The binder covers a surface made of several helices and the loops beside them, where exposed nonpolar side chains lie among charged residues and free backbone groups. This surface belongs to a GrxA family glutaredoxin from Pseudaeromonas, and the binder is an antibody Fv. All structures and outcomes here are computed predictions, not experimental measurements.

Target sequence: MEKVTIYGKPMCPYCDMAVSVCRQKGFEFEYIDIFAKQMSIADLHDIVGKPVRTVPQIFVGDQHIGGYTDFAAWLTEQGQA

Starting design: VH: QVQLVQSGAEVKKPGSSVKVSCKASGGSIRDFAISWVRQAPGQGLEWMGWIDSRFGYTNYAQKFQGRVIITADESSNTAYMELNSLKSEDTAVYYCAKMEIYEPPIDDDDNDIAFDIWGQGTMVTVSS VL: DIVLTQTPLSLPVSLGDQASISCRSSQSLLTYFGKNLLHWYLQKPGQSPKLLIYKASNRESGVPDRFSGSGSGTDFTLKISRVEAEDLGVYFCSQSYDYKAFTFGAGTKLELK

The two are predicted to dock like this:
């Protein structure tokens, strides 16, 4: 399984949940706090390759999965639920 | 139009366990979180924990960590709260409550969670 | 844990009175983007709590406009412009700033003189 990358921010329950899922499943992951990195919305748009307005934003390898609900659905499709 | 209906009152002995159910209608428990809150007679409200049913993600209040188990069964659209090693101090009305967790905007706040719909409550009496 | 202190604990009124209830937090509930994560509930006798006000000042759907919330940071107020019989019960403030440790105020009982 490729590395999971989670872009999040403080005070974000779904960001915490995404991290918890990765720990529970034993996935290799990196959490990027966009406030700590001083990232703008435009920076995140550039990384994703399309407009996004919410966190978390989750990648598996180079593939943009989406937010937490997209990640949960994607894991179900992979038989990882 | 979500509604939460809880199981009936229970009388328990100290040292036993209780499992209270919370059945949702008018919506799927996959679409919101369920929180459990109790109220001892003549006292205020005390939060116990919550569950997001999609992965069984739970968050427990420190006071109840190790004694409470919150679960969900999506096929019956029902959440459960089990409290173990009951003491007389656990005598209370136990409520389930709906809360929405959403993906916050990058430039806005992500924690405006409130308990917008409550079950009718389940009285649990622990007596020696 | 964040402690919420409500005053008064008992508020006797006559119907038609204005009522005011205070909630003070042991720490600021103001988020980075300027939201106050303080909510108000009413528990009528023999009923479960019902959400009235969320994020300090937003009325929940179906709540009459005689209810208003205000305040910021650590000090919050719920006002009822003209008390009706259906408003009697216990009012609780609650915070969701710490979503891993939700807490409630002790409650304010609104009751007839």
């Amino acid at each position: 399984m490729e590395k999971v990358t989670i872009y999040g921010k403080p005070m974000c329950p779904y960001c915490d949940m995404a991290v918890s899922v990765c720990r529970q499943k034993g996935f290799e992951f990196e959490y990027i706090d966009i406030f700590a990195k001083q990232m703008s919305i435009a920076d995140l748009h550039d990384i994703v390759g399309k407009p996004v307005r919410t966190v978390p934003q989750i990648f598996v390898g180079d593939q943009h999965i989406g937010g937490y609900t997209d990640f949960a659905a994607w894991l179900t499709e992979q038989g990882q639920a | 139009q979500v509604q939460l209906v809880q199981s009936g009152a229970e009388v328990k002995k100290p040292g036993s366990s209780v499992k209270v159910s919370c059945k949702a209608s008018g919506g799927s428990i996959r679409d919101f979180a369920i929180s459990w809150v109790r109220q001892a007679p003549g006292q205020g409200l005390e939060w116990m924990g919550w569950i997001d049913s999609r992965f069984g993600y739970t968050n427990y209040a420190q006071k109840f960590q190790g004694r409470v188990i919150i679960t969900a069964d999506e096929s019956s659209n029902t959440a459960y709260m089990e409290l173990n090693s009951l003491k007389s101090e656990d005598t209370a009305v136990y409520y389930c409550a709906k809360m929405e967790i959403y993906e916050p905007p990058i430039d806005d706040d992500d924690n405006d969670i409130a308990f917008d719909i409550w079950g009718q409550g389940t009285m649990v009496t622990v007596s020696s | 844990d964040i402690v919420l202190t409500q005053t008064p604990l008992s508020l006797p009124v006559s119907l038609g009175d204005q009522a005011s209830i205070s909630c003070r937090s042991s720490q600021s509930l103001l988020t980075y983007f300027g939201k106050n994560l303080l909510h108000w509930y009413l528990q009528k006798p023999g009923q479960s709590p019902k959400l009235l006000i969320y994020k300090a000042s937003n009325r929940e759907s179906g709540v009459p406009d005689r209810f208003s919330g205000s305040g910021s940071g650590t000090d919050f107020t719920l006002k009822i412009s003209r008390v009706e019989a259906e408003d009697l019960g216990v009012y609780f403030c609650s915070q969701s700033y710490d979503y891993k440790a939700f807490t409630f105020g002790a409650g304010t009982k609104l009751e007839l003189k």

Residues are numbered sequentially along each chain, not by an antibody numbering scheme. Each design is built on and compared with the reference, the best design so far, which is initially the starting design.

## Design 1: heavy 57

Heavy Tyr57, which lies against target Met17 and Ser20 from CDR-H2, changes to Asn. Predicted binding is about the same, and the reference stays. Asn keeps the Met17 contact and hydrogen bonds to target Tyr68, while heavy Phe55 loses target Val21 and Leu75. Polar gains may offset the lost nonpolar contact.

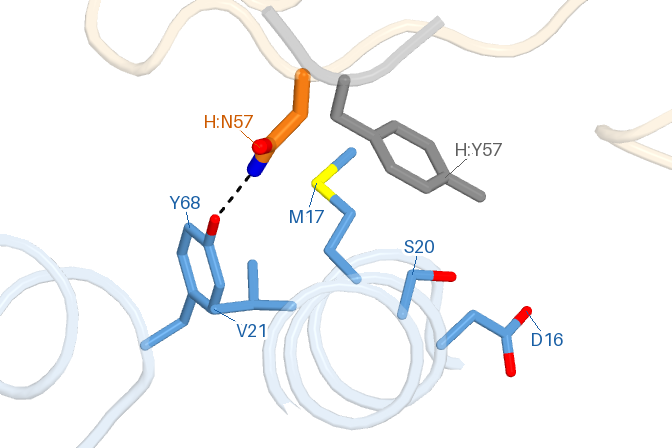
Heavy Tyr57 to Asn near target Met17, Ser20 and Tyr68, with the old side chain gray, the new one orange and target residues blue. The close-ups each come from a single predicted structure, whose polar contacts are dashed; the text counts only contacts that most of the models share.

## Design 2: heavy 108 and light 99

The changes are heavy Asp108 to Ser in CDR-H3 and light Tyr99 to Phe in CDR-L3. Asp108 hydrogen bonds through its backbone to target Lys9; Tyr99 contacts target Met11, Pro13 and Asp16, hydrogen bonding to the last. The pair is predicted to be harmless but no improvement, and is not kept. Ser preserves the backbone bond. Phe loses the bond to Asp16 but keeps the other contacts and adds target Cys12, suggesting that the hydroxyl is dispensable.

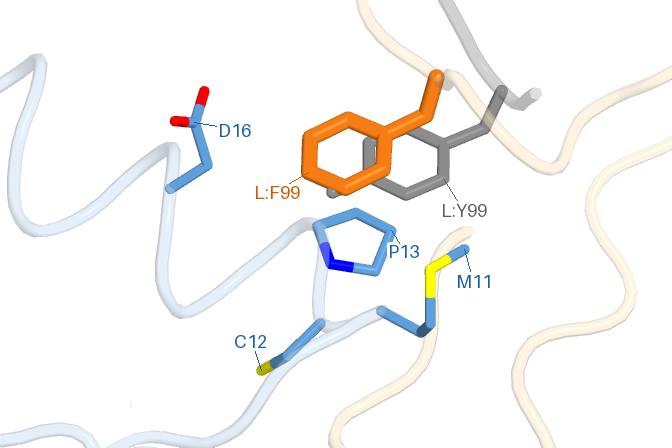
Light Tyr99 to Phe beside target Met11, Cys12, Pro13 and Asp16.

## Design 3: heavy 105 and light 32

Heavy Pro105 to Arg in CDR-H3 accompanies light Tyr32 to Arg in CDR-L1. The proline only grazes target Lys9, Arg53 and Thr54, and the tyrosine grazes target Phe35. Together the changes are predicted to strengthen binding, and this design becomes the reference. Light Arg32 rests against Phe35, a plausible benefit because arginine pairs well with aromatic rings. Heavy Arg105 sits near the like-charged target Arg53, which explains no gain. Neither change can be credited separately.

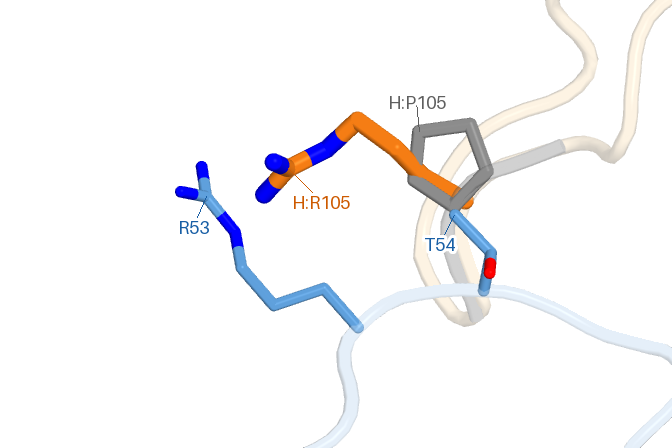
Heavy Pro105 to Arg near target Arg53 and Thr54.

## Design 4: heavy 55 and light 97

This design combines heavy Phe55 to Asp with light Tyr97 to Phe. In CDR-H2, Phe55 covers target Val21, Tyr68, Ala72, Leu75 and Ala81, while Tyr97 in CDR-L3 brushes target Met11. Affinity is expected to fall, so both changes are dropped. Asp contacts only Tyr68, with a hydrogen bond, and light Phe97 still just brushes Met11. Replacing a ring with a charge on this nonpolar patch is the likelier cost.

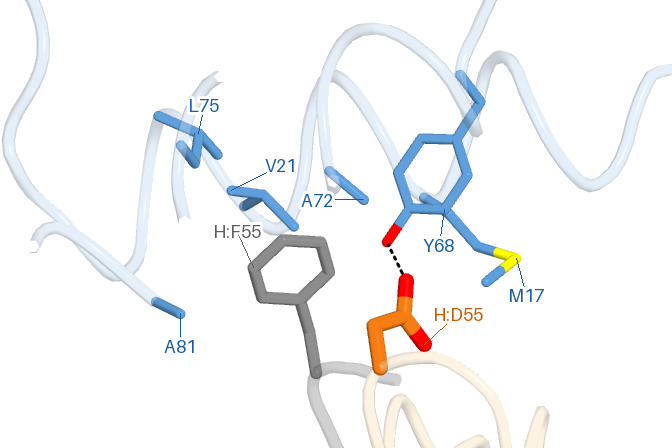
Heavy Phe55 to Asp with target Val21, Tyr68, Ala72, Leu75 and Ala81.

## Design 5: heavy 52 and light 32

Heavy Asp52, which touches target Met17 from CDR-H2, changes to Gln, and light Arg32, against target Phe35, changes to Ile. The combination is predicted to destabilize the complex and is set aside. Both new residues keep their partners, although heavy Phe55 loses target Val21 and Ala81. The longer Gln may disturb its loop, or Ile may suit the Phe35 ring less well; the contacts do not settle this.

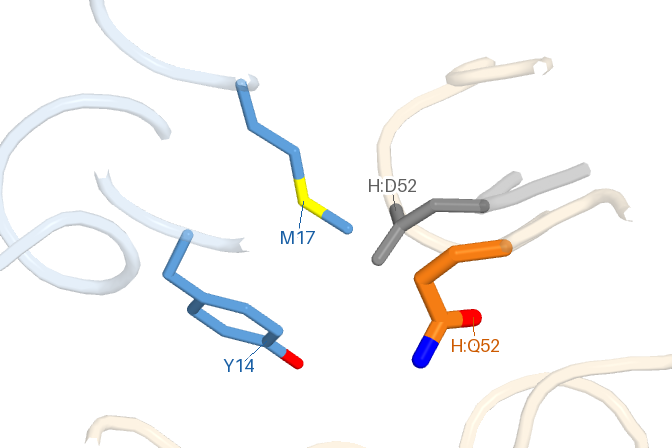
Heavy Asp52 to Gln beside target Tyr14 and Met17.

## Design 6: heavy 101

Heavy Ile101 to Leu alters a CDR-H3 residue that contacts target Pro13 and Tyr14 and makes a backbone hydrogen bond to Tyr14. This change is expected to enhance affinity and enters the reference. Leu lacks that bond but keeps both contacts and reaches target Met17, while heavy Phe55 gains a backbone hydrogen bond to target Gln24. Moving the branch point away from the backbone probably gives a better fit with the same nonpolar volume.

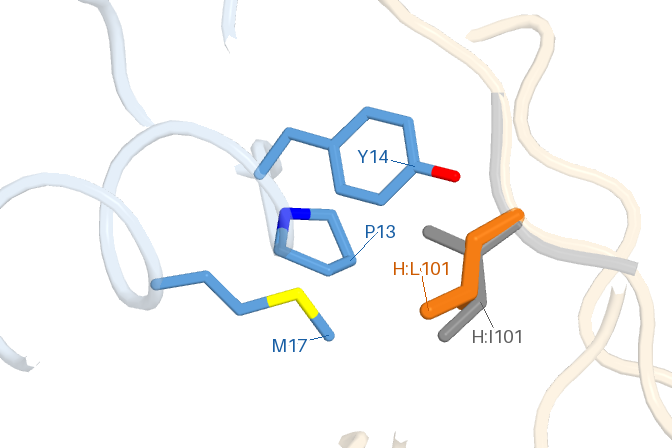
Heavy Ile101 to Leu against target Pro13, Tyr14 and Met17.

## Design 7: heavy 54

Heavy Arg54, a CDR-H2 residue hydrogen bonded to target Tyr14, changes to Lys. The change is predicted to weaken binding and is not retained. Lys loses the bond and makes only a glancing contact with target Thr69, and neighboring heavy Phe55 shifts off target Gln24, Lys25 and Ala81. Since the charge is unchanged, arginine's reach and hydrogen-bonding geometry probably matter.

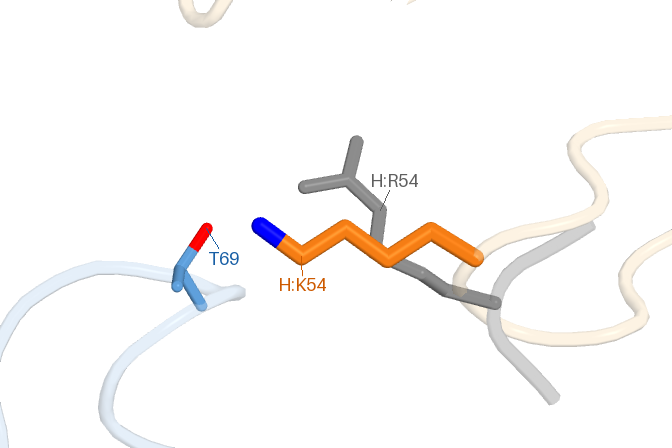
Heavy Arg54 to Lys near target Thr69, with the old binder superimposed on the new pose.

## Design 8: light 100

Light Lys100 to Ser replaces the CDR-L3 residue that forms a salt bridge with target Asp16. The prediction is a less stable complex, and the reference stands. Ser makes no lasting contact with the target, and heavy Phe55 shifts as in design 7. A short, neutral side chain cannot replace the charge pair, which likely accounts for the loss.

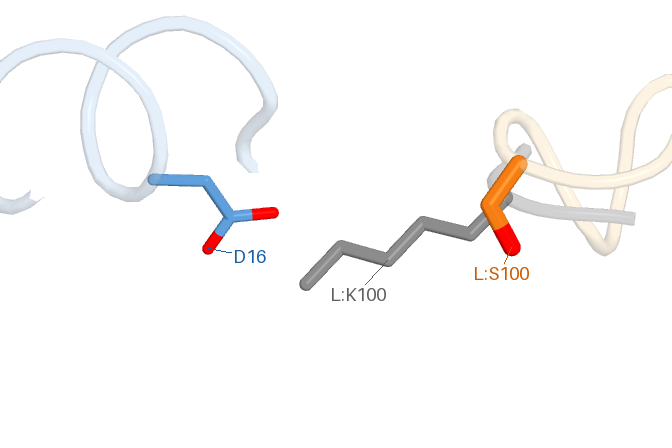
Light Lys100 to Ser opposite target Asp16.

## Design 9: light 31

In CDR-L1, light Thr31 skims target Met11 and changes to Tyr. Expected affinity is essentially unchanged, so Thr stays. The ring settles against Met11 and hydrogen bonds to the backbone of target Pro10, but heavy Asp109 loses a salt bridge with target Lys9. These effects may cancel.

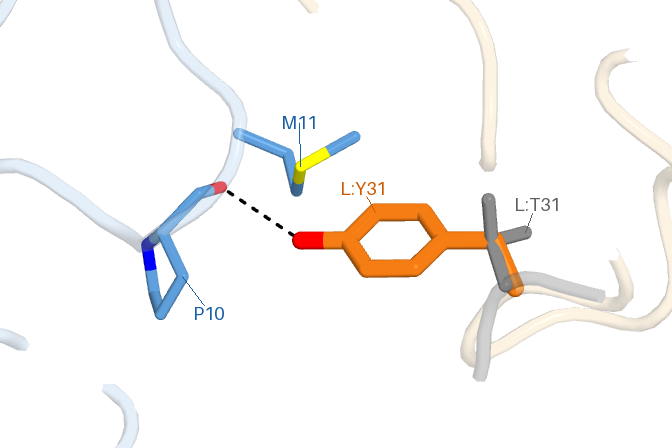
Light Thr31 to Tyr beside target Pro10 and Met11.

## Design 10: light 32 and light 99

Light Arg32 to Ala is paired with light Tyr99 to Asn. The arginine lies against target Phe35, and the tyrosine against target Met11, Pro13 and Asp16. Binding is predicted to weaken greatly, and the design is discarded. No reliable bound arrangement emerges, so new contacts cannot be assigned. Shortening both side chains plausibly strips the light chain of much of its hold on nonpolar surface.

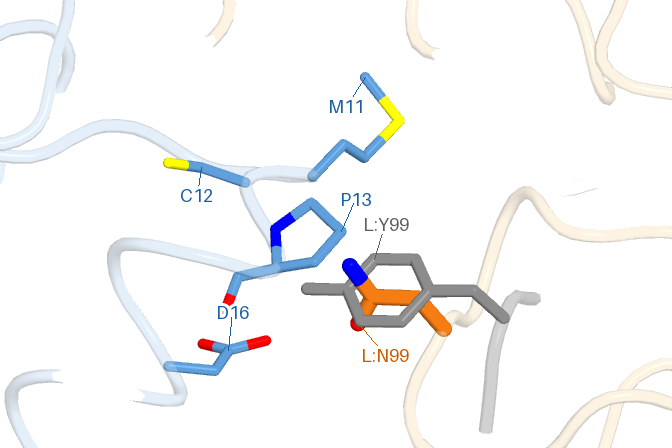
Light Tyr99 to Asn with target Met11, Cys12, Pro13 and Asp16.

## Design 11: heavy 106 and light 99

The changes are heavy Ile106 to Val and light Tyr99 to Val. From CDR-H3, Ile106 contacts target Ile34, Ile41, Arg53 and Thr54 and pairs its backbone with that of Arg53. Tyr99 meets target Met11, Pro13 and Asp16. This design is predicted to stabilize the complex and becomes the reference.

Heavy Val106 keeps the backbone bond and contacts with Ile34, Ile41 and Thr54, while light Val99 keeps Met11 and Pro13 but gives up Asp16. CDR-H2 also shifts: heavy Trp50 gains target Pro13 and Tyr14, and heavy Asp52 hydrogen bonds to target Tyr68. Smaller side chains that remain nonpolar may let the binder seat better, though their separate effects are unknown.

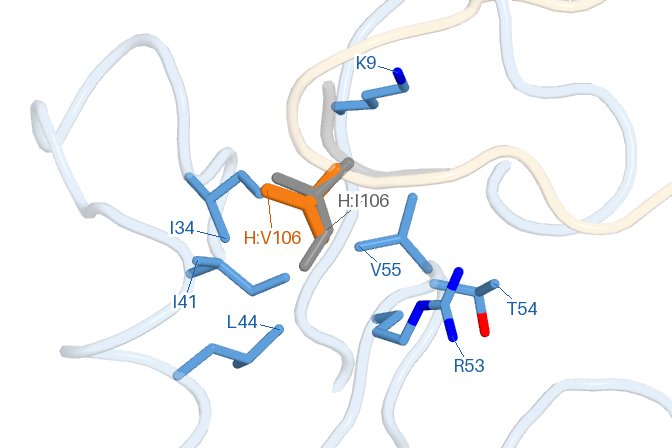
Heavy Ile106 to Val among target Ile34, Ile41, Arg53 and Thr54.

## Design 12: heavy 101 and heavy 103

Heavy Leu101, against target Pro13 and Tyr14, changes to Ser, and heavy Glu103 changes to Arg. Glu103, also in CDR-H3, contacts target Tyr14 and Gly67 and hydrogen bonds to the backbone and side chain of target Thr69. The pair is predicted to be very harmful and is rejected. The binder's placement becomes too uncertain to interpret. Ser offers little nonpolar surface, and Arg cannot accept hydrogen bonds as Glu does, so either could be responsible.

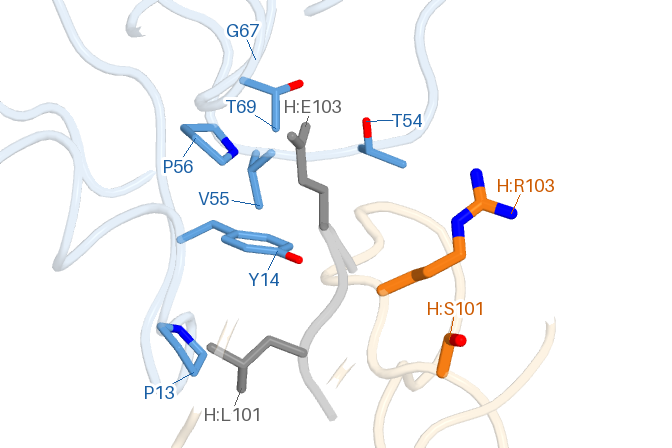
Heavy Leu101 to Ser and heavy Glu103 to Arg near target Pro13, Tyr14, Gly67 and Thr69.

## Design 13: heavy 101

Heavy Leu101 to Tyr is the sole change, again at the contact with target Pro13 and Tyr14. It is expected to reduce affinity sharply, and Leu stays. The prediction yields no dependable binding mode. Given the difference between Ile and Leu, this site seems sensitive to shape, and a large, rigid ring probably does not fit.

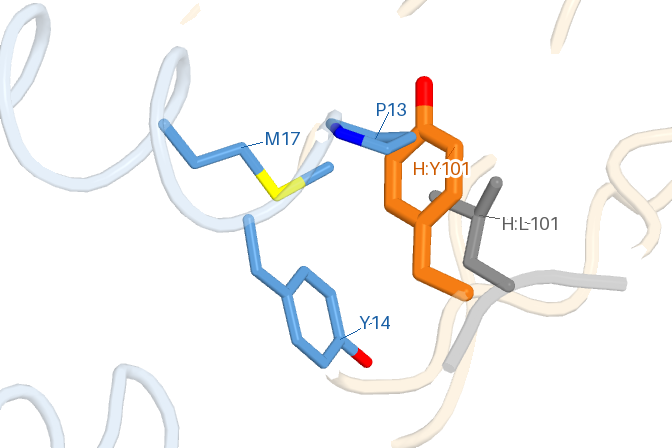
Heavy Leu101 to Tyr with target Pro13, Tyr14 and Met17.

## Design 14: heavy 55 and light 33

Heavy Phe55 to Leu comes with light Phe33 to Tyr. In this reference, Phe55 rests on target Thr69, Ala72 and Ala73, and Phe33 in CDR-L1 meets target Phe35. The complex is predicted to be strongly destabilized, so neither change is kept. Light Tyr33 retains Phe35, but heavy Leu55 occupies the patch around target Val21 and Leu75 that Phe55 covered at the start. Heavy Trp50 loses target Pro13 and Tyr14, and heavy Asp52 loses contact with target Tyr68. Undoing the CDR-H2 shift of design 11 may explain the result.

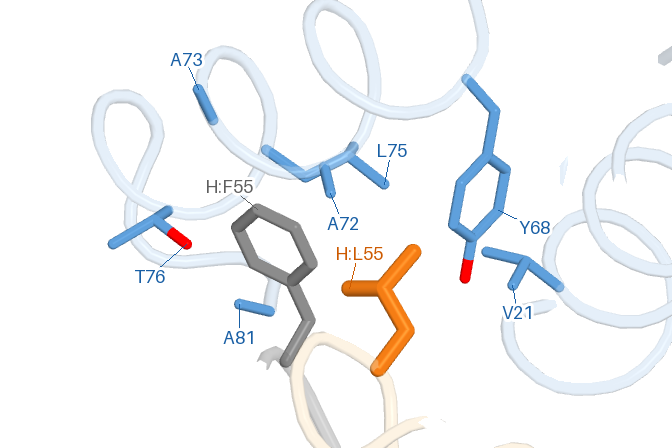
Heavy Phe55 to Leu among target Val21, Tyr68, Ala72, Ala73 and Leu75.

## Design 15: heavy 106 and light 33

Heavy Val106 changes to Tyr and light Phe33 to Ile. The valine contacts target Ile34, Ile41 and Thr54 and bonds to the Arg53 backbone; the phenylalanine lies against target Phe35. A large drop in affinity is expected, and the reference holds. The binder has no well-determined position. Tyr may overfill a site that accepts Ile and Val, while light Ile33 removes an aromatic partner for Phe35.

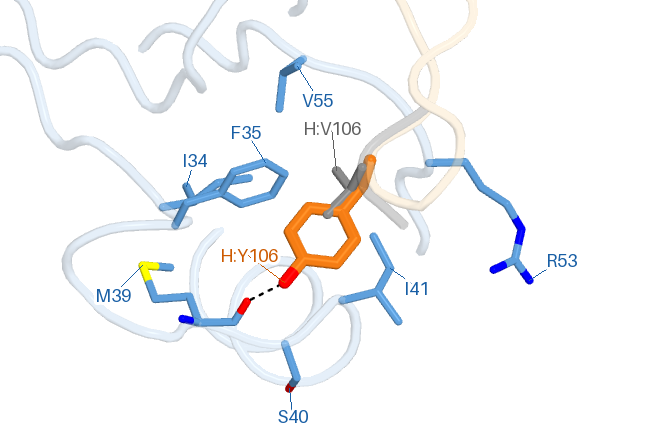
Heavy Val106 to Tyr near target Ile34, Phe35, Ile41 and Arg53.

## Design 16: heavy 103 and light 99

This design joins heavy Glu103 to Pro with light Val99 to Ala. Glu103 contacts target Tyr14, Gly67 and Thr69, and Val99 contacts target Met11 and Pro13. Predicted binding is much weaker, and both changes are dropped. Pro touches target Tyr14 and Thr54 without hydrogen bonding to Thr69, Ala has no persistent target contact, and heavy Asp52 loses its bond to target Tyr68. Losses on both chains probably contribute.

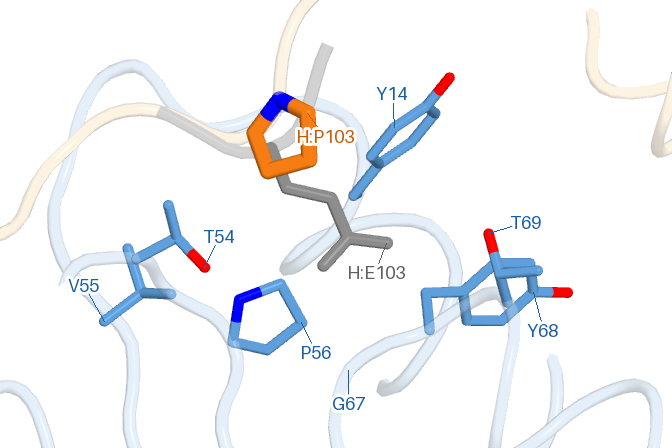
Heavy Glu103 to Pro with target Tyr14, Thr54, Gly67 and Thr69.

## Design 17: heavy 55 and heavy 103

Heavy Phe55 to Leu is combined with heavy Glu103 to Ser. The ring lies on target Thr69, Ala72 and Ala73, and the glutamate hydrogen bonds to Thr69 beside target Tyr14 and Gly67. These changes are predicted to be severely harmful and are not adopted. Leu moves to target Tyr14, Ser only grazes target Lys9, and heavy Asp52 again loses target Tyr68. Ser is probably too short to replace Glu, and losing both contacts with Thr69 may let the binder slip.

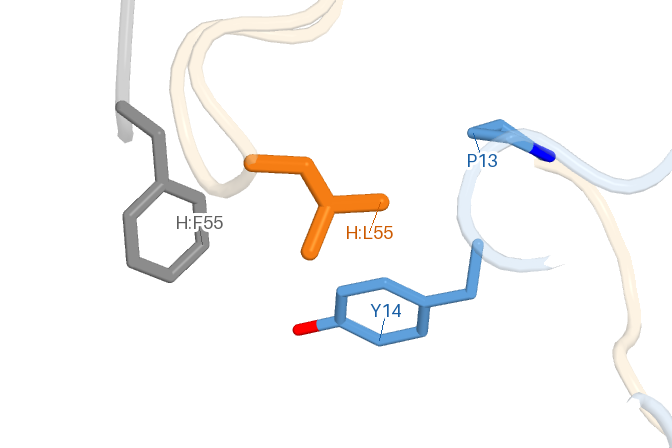
Heavy Phe55 to Leu near target Pro13 and Tyr14, with the old binder superimposed on the new pose.

## What the predictions favor

Design 11 is the best overall, with a confidently modelled interface and far stronger predicted binding than the start. It carries heavy Ile101 to Leu, Pro105 to Arg and Ile106 to Val, plus light Tyr32 to Arg and Tyr99 to Val.

Final design: VH: QVQLVQSGAEVKKPGSSVKVSCKASGGSIRDFAISWVRQAPGQGLEWMGWIDSRFGYTNYAQKFQGRVIITADESSNTAYMELNSLKSEDTAVYYCAKMELYEPRVDDDDNDIAFDIWGQGTMVTVSS VL: DIVLTQTPLSLPVSLGDQASISCRSSQSLLTRFGKNLLHWYLQKPGQSPKLLIYKASNRESGVPDRFSGSGSGTDFTLKISRVEAEDLGVYFCSQSYDVKAFTFGAGTKLELK

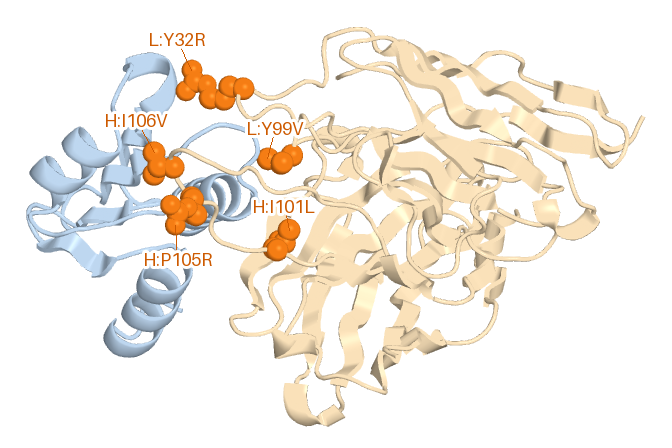
The whole final complex, with the target pale blue, the binder pale orange and side chains that differ from the start as orange spheres.

The predictions favor modestly sized nonpolar side chains at the center of the interface: Leu at heavy 101 against target Pro13 and Tyr14, Val at heavy 106 against target Ile34 and Ile41, and Val at light 99 against target Met11 and Pro13. Heavy Pro104 and Val106 also pair their backbones with target Val55 and Arg53. Around this center, the favored design places heavy Trp50 over target Pro13, Tyr14 and Met17, heavy Phe55 over target Ala72 and Ala73, and light Arg32 and Phe33 against target Phe35.

The favored polar partners are specific: heavy Arg54 for target Tyr14, light Lys100 for target Asp16, and heavy Glu103 for target Thr69. Single changes argue against Lys at heavy 54, Ser at light 100 and Tyr at heavy 101. Evidence from paired changes is less direct, but disfavors replacing heavy Phe55 or Glu103, placing a bulky ring at heavy 106, or reducing light 99 to Ala or Asn. Added hydrogen bonds at heavy 57 and light 31 bring no predicted gain, probably because they come at the expense of other contacts.